Q: The target is the outer membrane lipoprotein carrier protein LolA from Halieaceae.

Target sequence: MQHLTLSIFIGLFAPAMVYADVLHDLVEKHSFAGRFTQRVISPEATVLETATGQFRLLRPDYFWWEIESPERQLLIAVGDTLTQIDWDLEVVVEREITNETRSTLHWLLAPRSDLESAFEITLSDAEALLTPVGEGTGVLNIAISRVNNELWTLRITDLGRQVLEFSLLENPELSVEVSAFDVPETAF

Starting minibinder: MRVRLTDDQMRRLLRRVRRFIDRARDRFRRAGQRPTRRALRAVFMASLKGILYDYFGIDPDDLIDFLA

Backbone model:
């Protein structure tokens, strides 16, 4: 005599509507490299400047940001060392990265836990909005969105209420190894 | 720590600052607006150039006032 126990799991789980987590996609990238277009946008929505160049990052702490136009500049972060090269001024500056010397772009390398400590994160369709929970972030907010698999938009509203808009076009064929972050030699 | 500029580096810096101010004025003029100190400061800060100027201990507002 067999007793068949029929367990009915009604409503185990309806499929949940889950927004895309653009921030998860960004912070989990081990490497990210390609070209950028940067725009400076006034509070009145006037585009004041456009810059273009190339970028590389390798988590957790390798960063390369090279402006090629209008004037050539390079920012390299390796560990706690920031190197800046300005070819127009013929200056190379090397300094320790501190909270006072961090570029606003350092948030691109931040682990999610650091972002959650500094920001309230609001996810919506294809966007993550980061709003500071306290002082010291250097920004009013950061908006990260993904236009497609290769194209990202980063909008940083700074304390002066200007918007820095970055269009990041990934080139997956670029090799990103530690040697790609070696400081180039300069004539000066 | 601040890095002191040579006279030649200072001249190059001032020429770059004038180019940025002139570009910003032209863009405001095309938009039918007058350039403000805040907007001109934004041009310096947004292109990573603000990091260099802060490192040298030079206030962008002082440069804008000098060249305006």
């Amino acid at each position: 005599m067999q007793h068949l126990t029929l367990s009915i799991f009604i409503g185990l789980f309806a499929p949940a509507m889950v927004y895309a987590d653009v921030l998860h996609d960004l912070v989990e990238k081990h490497s990210f490299a390609g070209r950028f277009t940067q725009r400076v946008i006034s509070p009145e929505a006037t585009v004041l400047e456009t810059a273009t160049g190339q970028f590389r990052l390798l988590r957790p702490d390798y960063f390369w940001w090279e402006i090629e136009s209008p004037e050539r500049q390079l920012l390299i972060a390796v560990g706690d060392t920031l190197t800046q090269i300005d070819w127009d001024l013929e200056v190379v500056v090397e300094r320790e990265i501190t909270n006072e010397t961090r570029s606003t772009l350092h948030w691109l390398l931040a682990p999610r836990s650091d972002l959650e400590s500094a920001f309230e994160i609001t996810l919506s369709d294809a966007e993550a909005l980061l709003t500071p929970v306290g002082e010291g972030t250097g920004v009013l907010n950061i908006a990260i969105s993904r236009v497609n698999n290769e194209l990202w938009t980063l909008r940083i509203t700074d304390l002066g209420r200007q918007v820095l808009e970055f269009s990041l076009l990934e080139n997956p064929e670029l090799s990103v190894e530690v040697s790609a972050f070696d400081v180039p030699e300069t004539a000066f | 720590m601040r890095v002191r500029l040579t006279d030649d580096q200072m001249r190059r810096l001032l020429r770059r600052v004038r180019r940025f101010i002139d570009r910003a004025r032209d863009r405001f003029r095309r938009a039918g607006q007058r350039p403000t100190r805040r907007a001109l400061r934004a041009v310096f800060m947004a292109s990573l150039k603000g990091i260099l100027y802060d490192y040298f201990g030079i206030d962008p507002d002082d440069l804008i006032d000098f060249l305006a």

A: Every structure and binding outcome here is predicted from models of the complex, not measured.

Q: The first design substitutes A42->E, A46->Q and Y55->A in the binder. A42's backbone hydrogen-bonds to target Q162, A46 rests on target V40, and Y55 lies against target V93 and R95. What happens?

A: Predicted binding is unchanged, so the start stays. Q46 makes a backbone hydrogen bond with target Q38 and meets L164, but E42 sits near the target's like-charged D158, and A55 keeps only R95. Gains and losses may cancel.

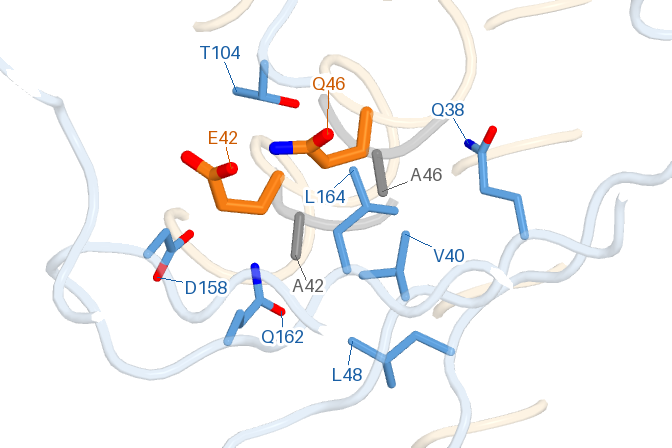
A46->Q and A42->E near target Q38, V40, D158 and Q162, with old side chains gray, new ones orange and target residues blue. These views use one predicted model apiece and draw its polar contacts as dashes; some don't hold up in repeat predictions, and the text doesn't count them.

Q: What about R19->Q, F20->Y and A42->P? R19 forms a salt bridge with target E71, F20 grazes target E49, and A42 has its bond to Q162.

A: The set is predicted to be neutral and is not kept. Y20 lies against target E49, P70 and E71 and hydrogen-bonds to E71, perhaps offsetting the lost salt bridge. P42 still touches Q162, without the backbone bond.

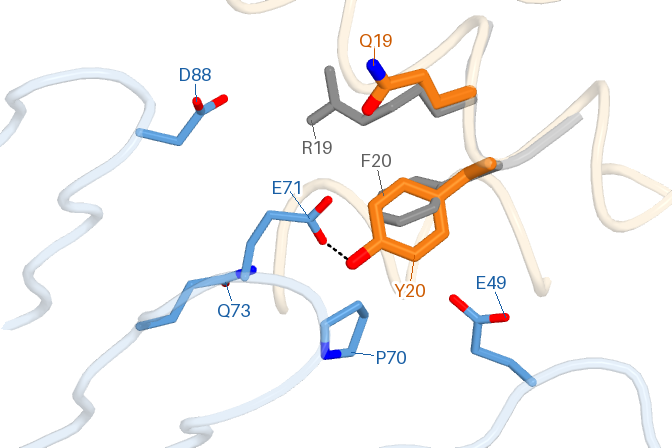
F20->Y and R19->Q near target E49, P70 and E71.

Q: Next are Q9->L and L48->R. Binder Q9 brushes target L89, E90 and V91, while binder L48 skims target W65 and I67.

A: This is a large predicted gain and becomes the best design so far. L9 settles on target L89 and V91, plausibly a better hydrophobic match than glutamine. R48 finds no stable partner, though binder R23 and D54 gain salt bridges to target E71 and R95. Neither substitution can be credited alone.

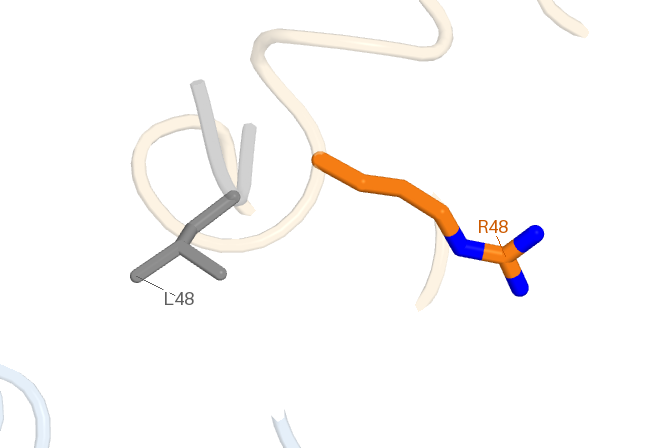
L48->R, with the old binder laid onto the new pose and no target residue close enough to draw.

Q: And A24->V, where the first-helix alanine only grazes target L48?

A: It ranks better and is carried forward. Valine hardly touches L48 either, so the contacts don't explain the gain.

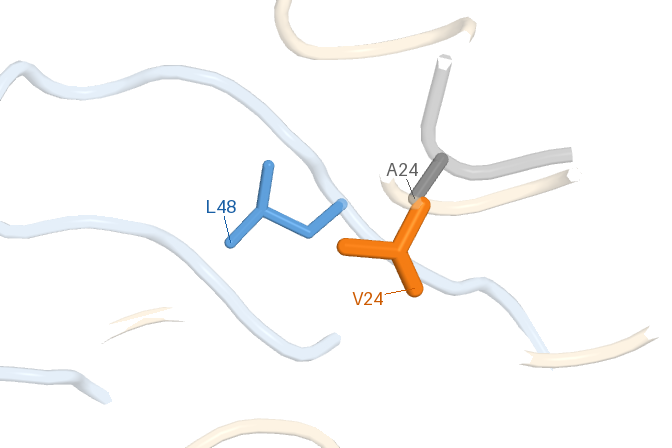
A24->V beside target L48.

Q: How do Q33->K, V43->Y and I51->K fare? Q33 hydrogen-bonds to target T46, V43 sits on target V40 and L48, and I51 brushes target Q84.

A: Predicted binding is greatly reduced, and the set is dropped. No reliable pose emerges, so new contacts can't be read. Tyrosine may be too bulky for valine's place, but either lysine could be responsible.

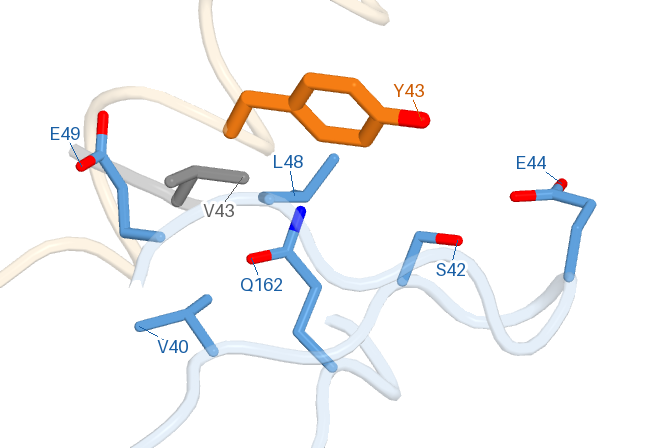
V43->Y near target V40, S42 and L48.

Q: Consider R16->Q, A31->D and Y55->Q. R16 bridges to target D86 and D88 and touches E71 and L89. A31 rests on target T46, and Y55 on V93 and R95.

A: The design ranks about level, and the best design so far stands. Q16 hydrogen-bonds to target D86 and still touches L89, D31 barely reaches T46, and Q55 keeps both of tyrosine's partners. Glutamine seems long enough to cover part of each old role.

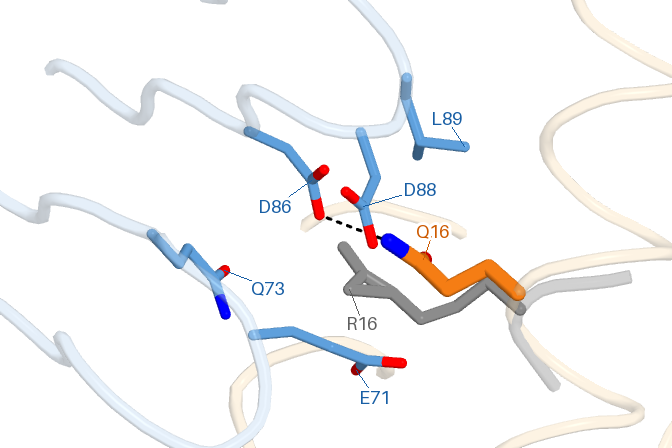
R16->Q near target E71, D86, D88 and L89.

Q: What of L13->F, R16->A and A46->R? L13 leans on target L89, R16 pairs with target D86 and D88, and A46 sits on target V40.

A: The modelled interaction gets much weaker, so none is kept. F13 still meets L89 and R46 bridges to target D158, but A16 loses both salt bridges, and binder R23 loses target P70 and E71. Leaving the acidic patch poorly matched may be costly, as may the added bulk at 13 and 46.

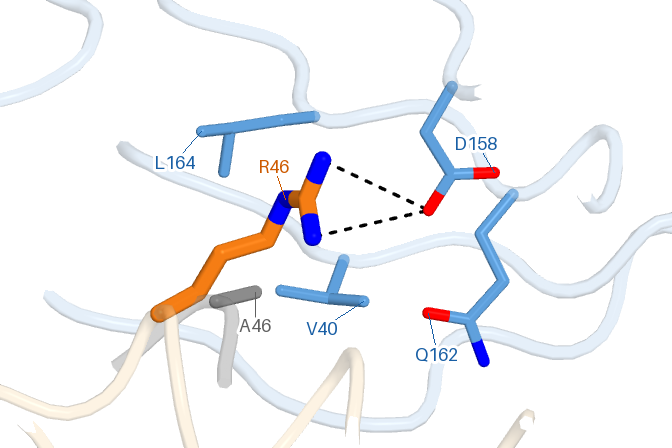
A46->R near target V40, D158, Q162 and L164.

Q: Then come F20->L and L52->A. F20 grazes target E49, and L52 lies against target L89.

A: The pair ranks worse and is set aside. L20 still grazes E49, A52 has no lasting contact, and the pose shifts, with binder V43 leaving target V40. The smaller side chains may support the helices less well.

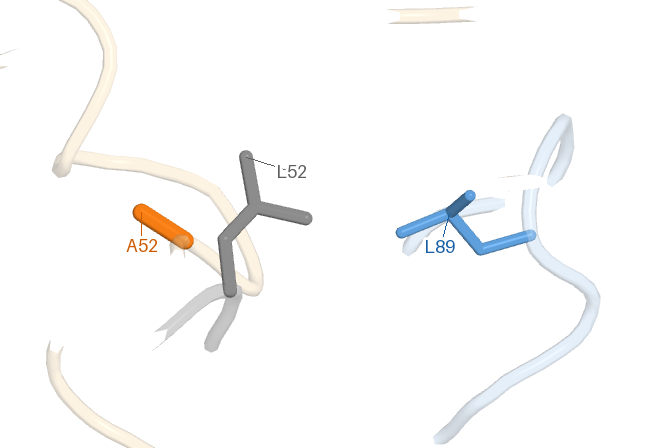
L52->A near target L89.

Q: Does R34->E matter? This loop arginine has no stable target contact.

A: It is predicted to be neutral and is not adopted. E34 finds no partner either, which probably explains why reversing the charge is tolerated, although binder Q33 loses its bond to target T46.

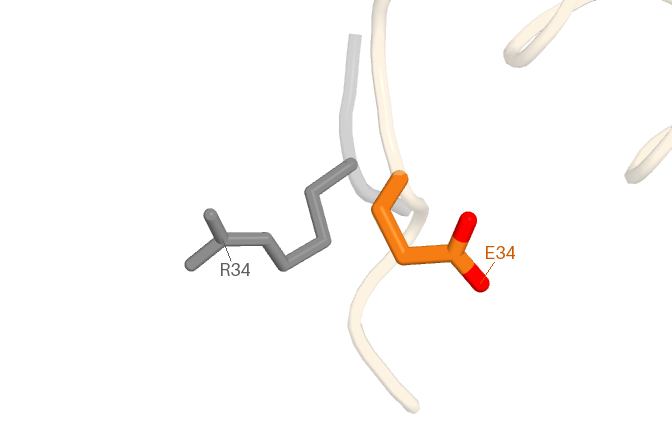
R34->E, with no target residue close enough to draw.

Q: How about R12->W and V24->R? R12 touches target L89 and hydrogen-bonds to its backbone, while V24 skims target L48.

A: Predicted binding holds steady, and the best design so far remains. W12 covers target L89, E90 and V91, and R24 bridges to target E49 and E71. The pose shifts and binder R16 loses its salt bridges, so one set of contacts seems to replace another.

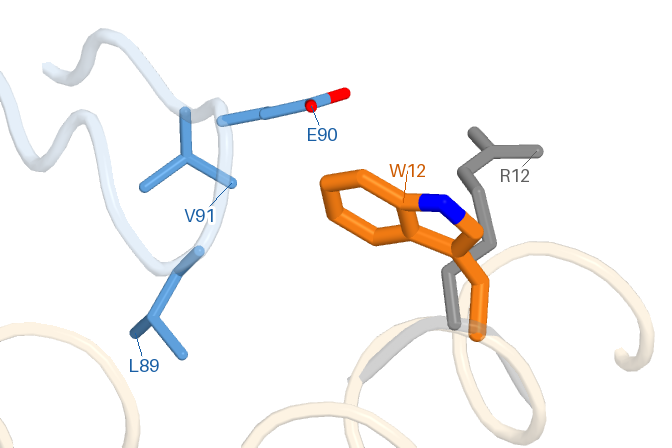
R12->W near target L89, E90 and V91, with the old binder laid onto the new pose.

Q: What follows from I51->F and Y55->N? I51 brushes target Q84, and Y55 rests on target V93 and R95.

A: A predicted loss, so both are dropped. F51 only skims Q84 and R95, while N55 touches V93 and hydrogen-bonds to R95. That bond may not repay the lost packing, but the two effects can't be separated here.

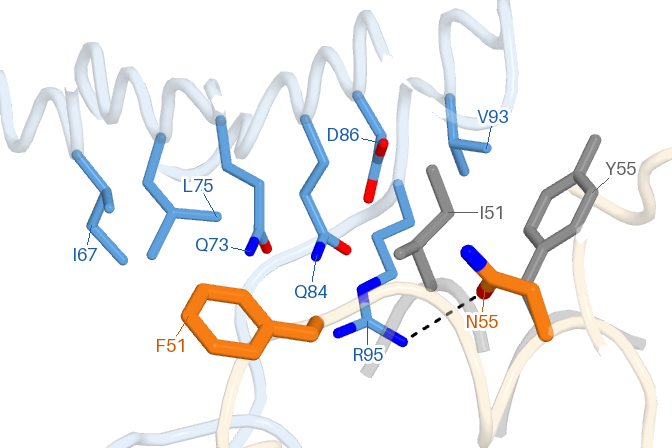
I51->F and Y55->N near target Q84, V93 and R95.

Q: Now take R27->N, F28->M and S47->R. R27 and F28 both lie against target L48, and S47 has no stable partner.

A: Predicted binding is improved, making this the best design so far. N27 and M28 stay on target L48, and N27 hydrogen-bonds to its backbone. R47 bridges to target E49 and hydrogen-bonds to Q73. Binder R48 and K49 also gain backbone-mediated bonds, to target E100 and to Q84 and T101 respectively. This wider polar network may explain the gain, though no substitution is isolated.

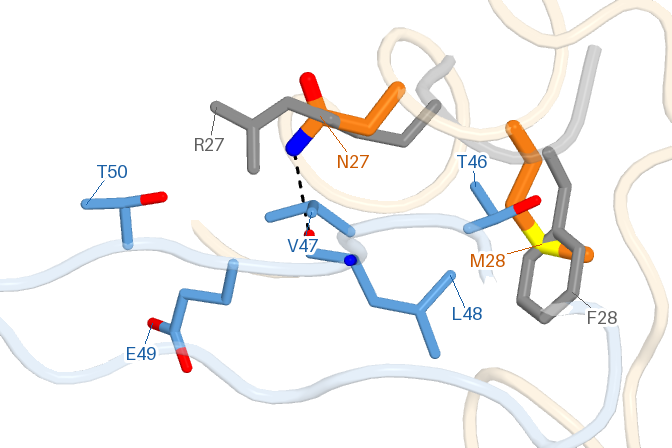
R27->N and F28->M near target T46, V47, L48 and E49.

Q: And V3->L with Y55->N? V3 sits on target V91 and V93, and Y55 on V93 and R95.

A: The modelled interaction gets weaker, and neither is kept. L3 retains valine's partners, and N55 touches V93 and bonds to R95. Elsewhere binder L9, V43 and R48 lose target L89, V40 and E100 respectively, suggesting a looser fit.

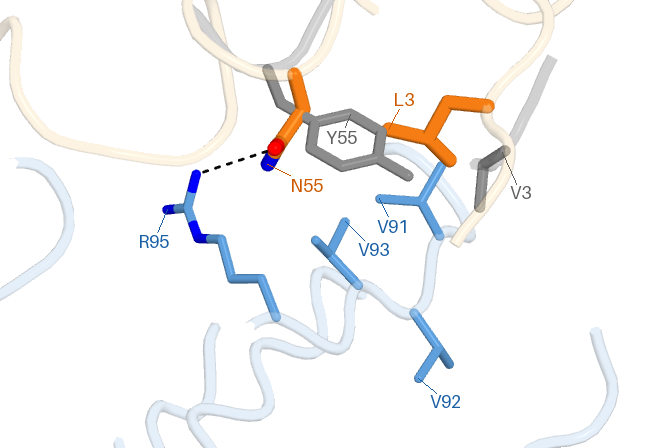
V3->L and Y55->N near target V91, V93 and R95.

Q: What about D8->R, L9->Q and Y55->N? D8 has no stable contact, L9 rests on target L89, and Y55 on V93 and R95.

A: This ranks far worse and is discarded. R8 bridges to target E90 and Q9 bonds to the backbone of L89 and E90, but N55 barely reaches R95. The pose shifts, and binder V3 leaves target V91. The new polar contacts seem not to replace hydrophobic packing.

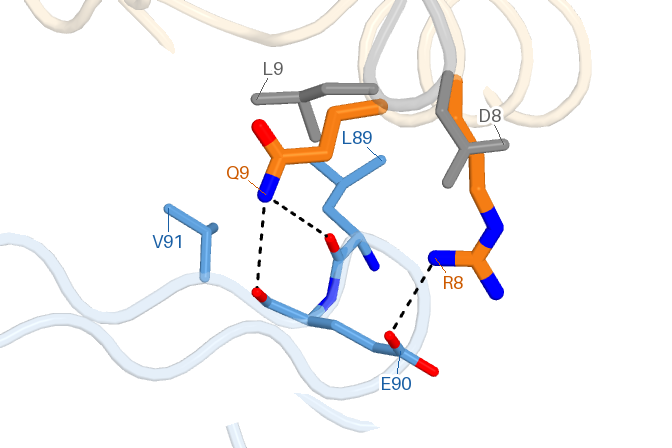
L9->Q and D8->R near target L89, E90 and V91.

Q: What does Y55->N do alone, replacing the tyrosine on target V93 and R95?

A: It is predicted to be strongly deleterious and is not kept. N55 touches only V93, and binder R48 and K49 lose their bonds to target E100, Q84 and T101. It could account for the earlier losses that included it. Since alanine and glutamine were tolerated in combinations on earlier designs, asparagine may specifically unsettle this loop.

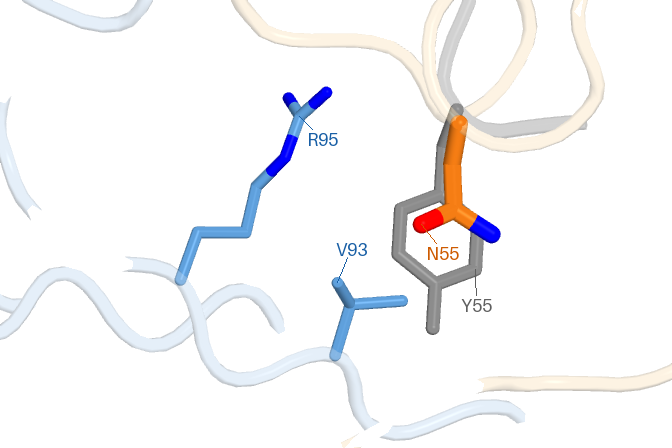
Y55->N beside target V93 and R95.

Q: Which design is best overall?

A: The one carrying Q9->L, A24->V, R27->N, F28->M, S47->R and L48->R. It ranks far better than the start, with a confidently predicted interface.

Its sequence: MRVRLTDDLMRRLLRRVRRFIDRVRDNMRRAGQRPTRRALRAVFMARRKGILYDYFGIDPDDLIDFLA

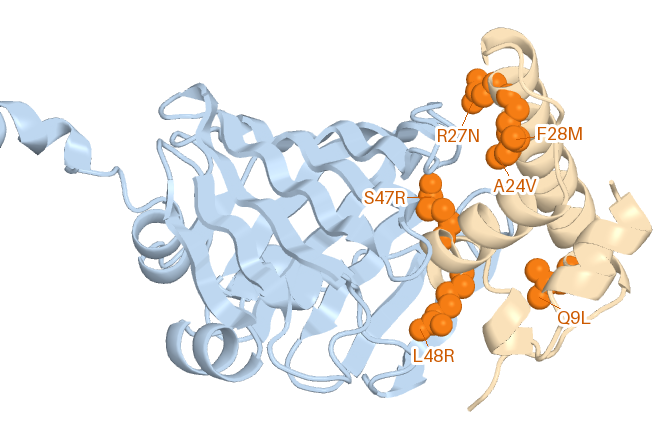
The final complex, with the target pale blue, the binder pale orange and side chains that differ from the start as orange spheres.

Q: What does this target want from a binder?

A: The predictions favor hydrophobic side chains on two patches: binder V3, L9 and L13 on target L89, V91 and V93, and binder V24, M28, V43 and A46 on target V40 and L48. Between them, they favor arginines at 16, 19, 23 and 47 facing the target's acidic E49, E71, D86 and D88, though glutamine at 16 or 19 is tolerated in combinations. Binder N27, R48 and K49 add hydrogen bonds, while D54 and Y55 engage target R95.

The clearest thing to avoid is asparagine at 55. With less certainty, because the substitutions came in groups, the predictions disfavor shrinking 16 or 52 to alanine and adding bulk at 43 or 51. Extra salt bridges alone do not ensure a predicted gain.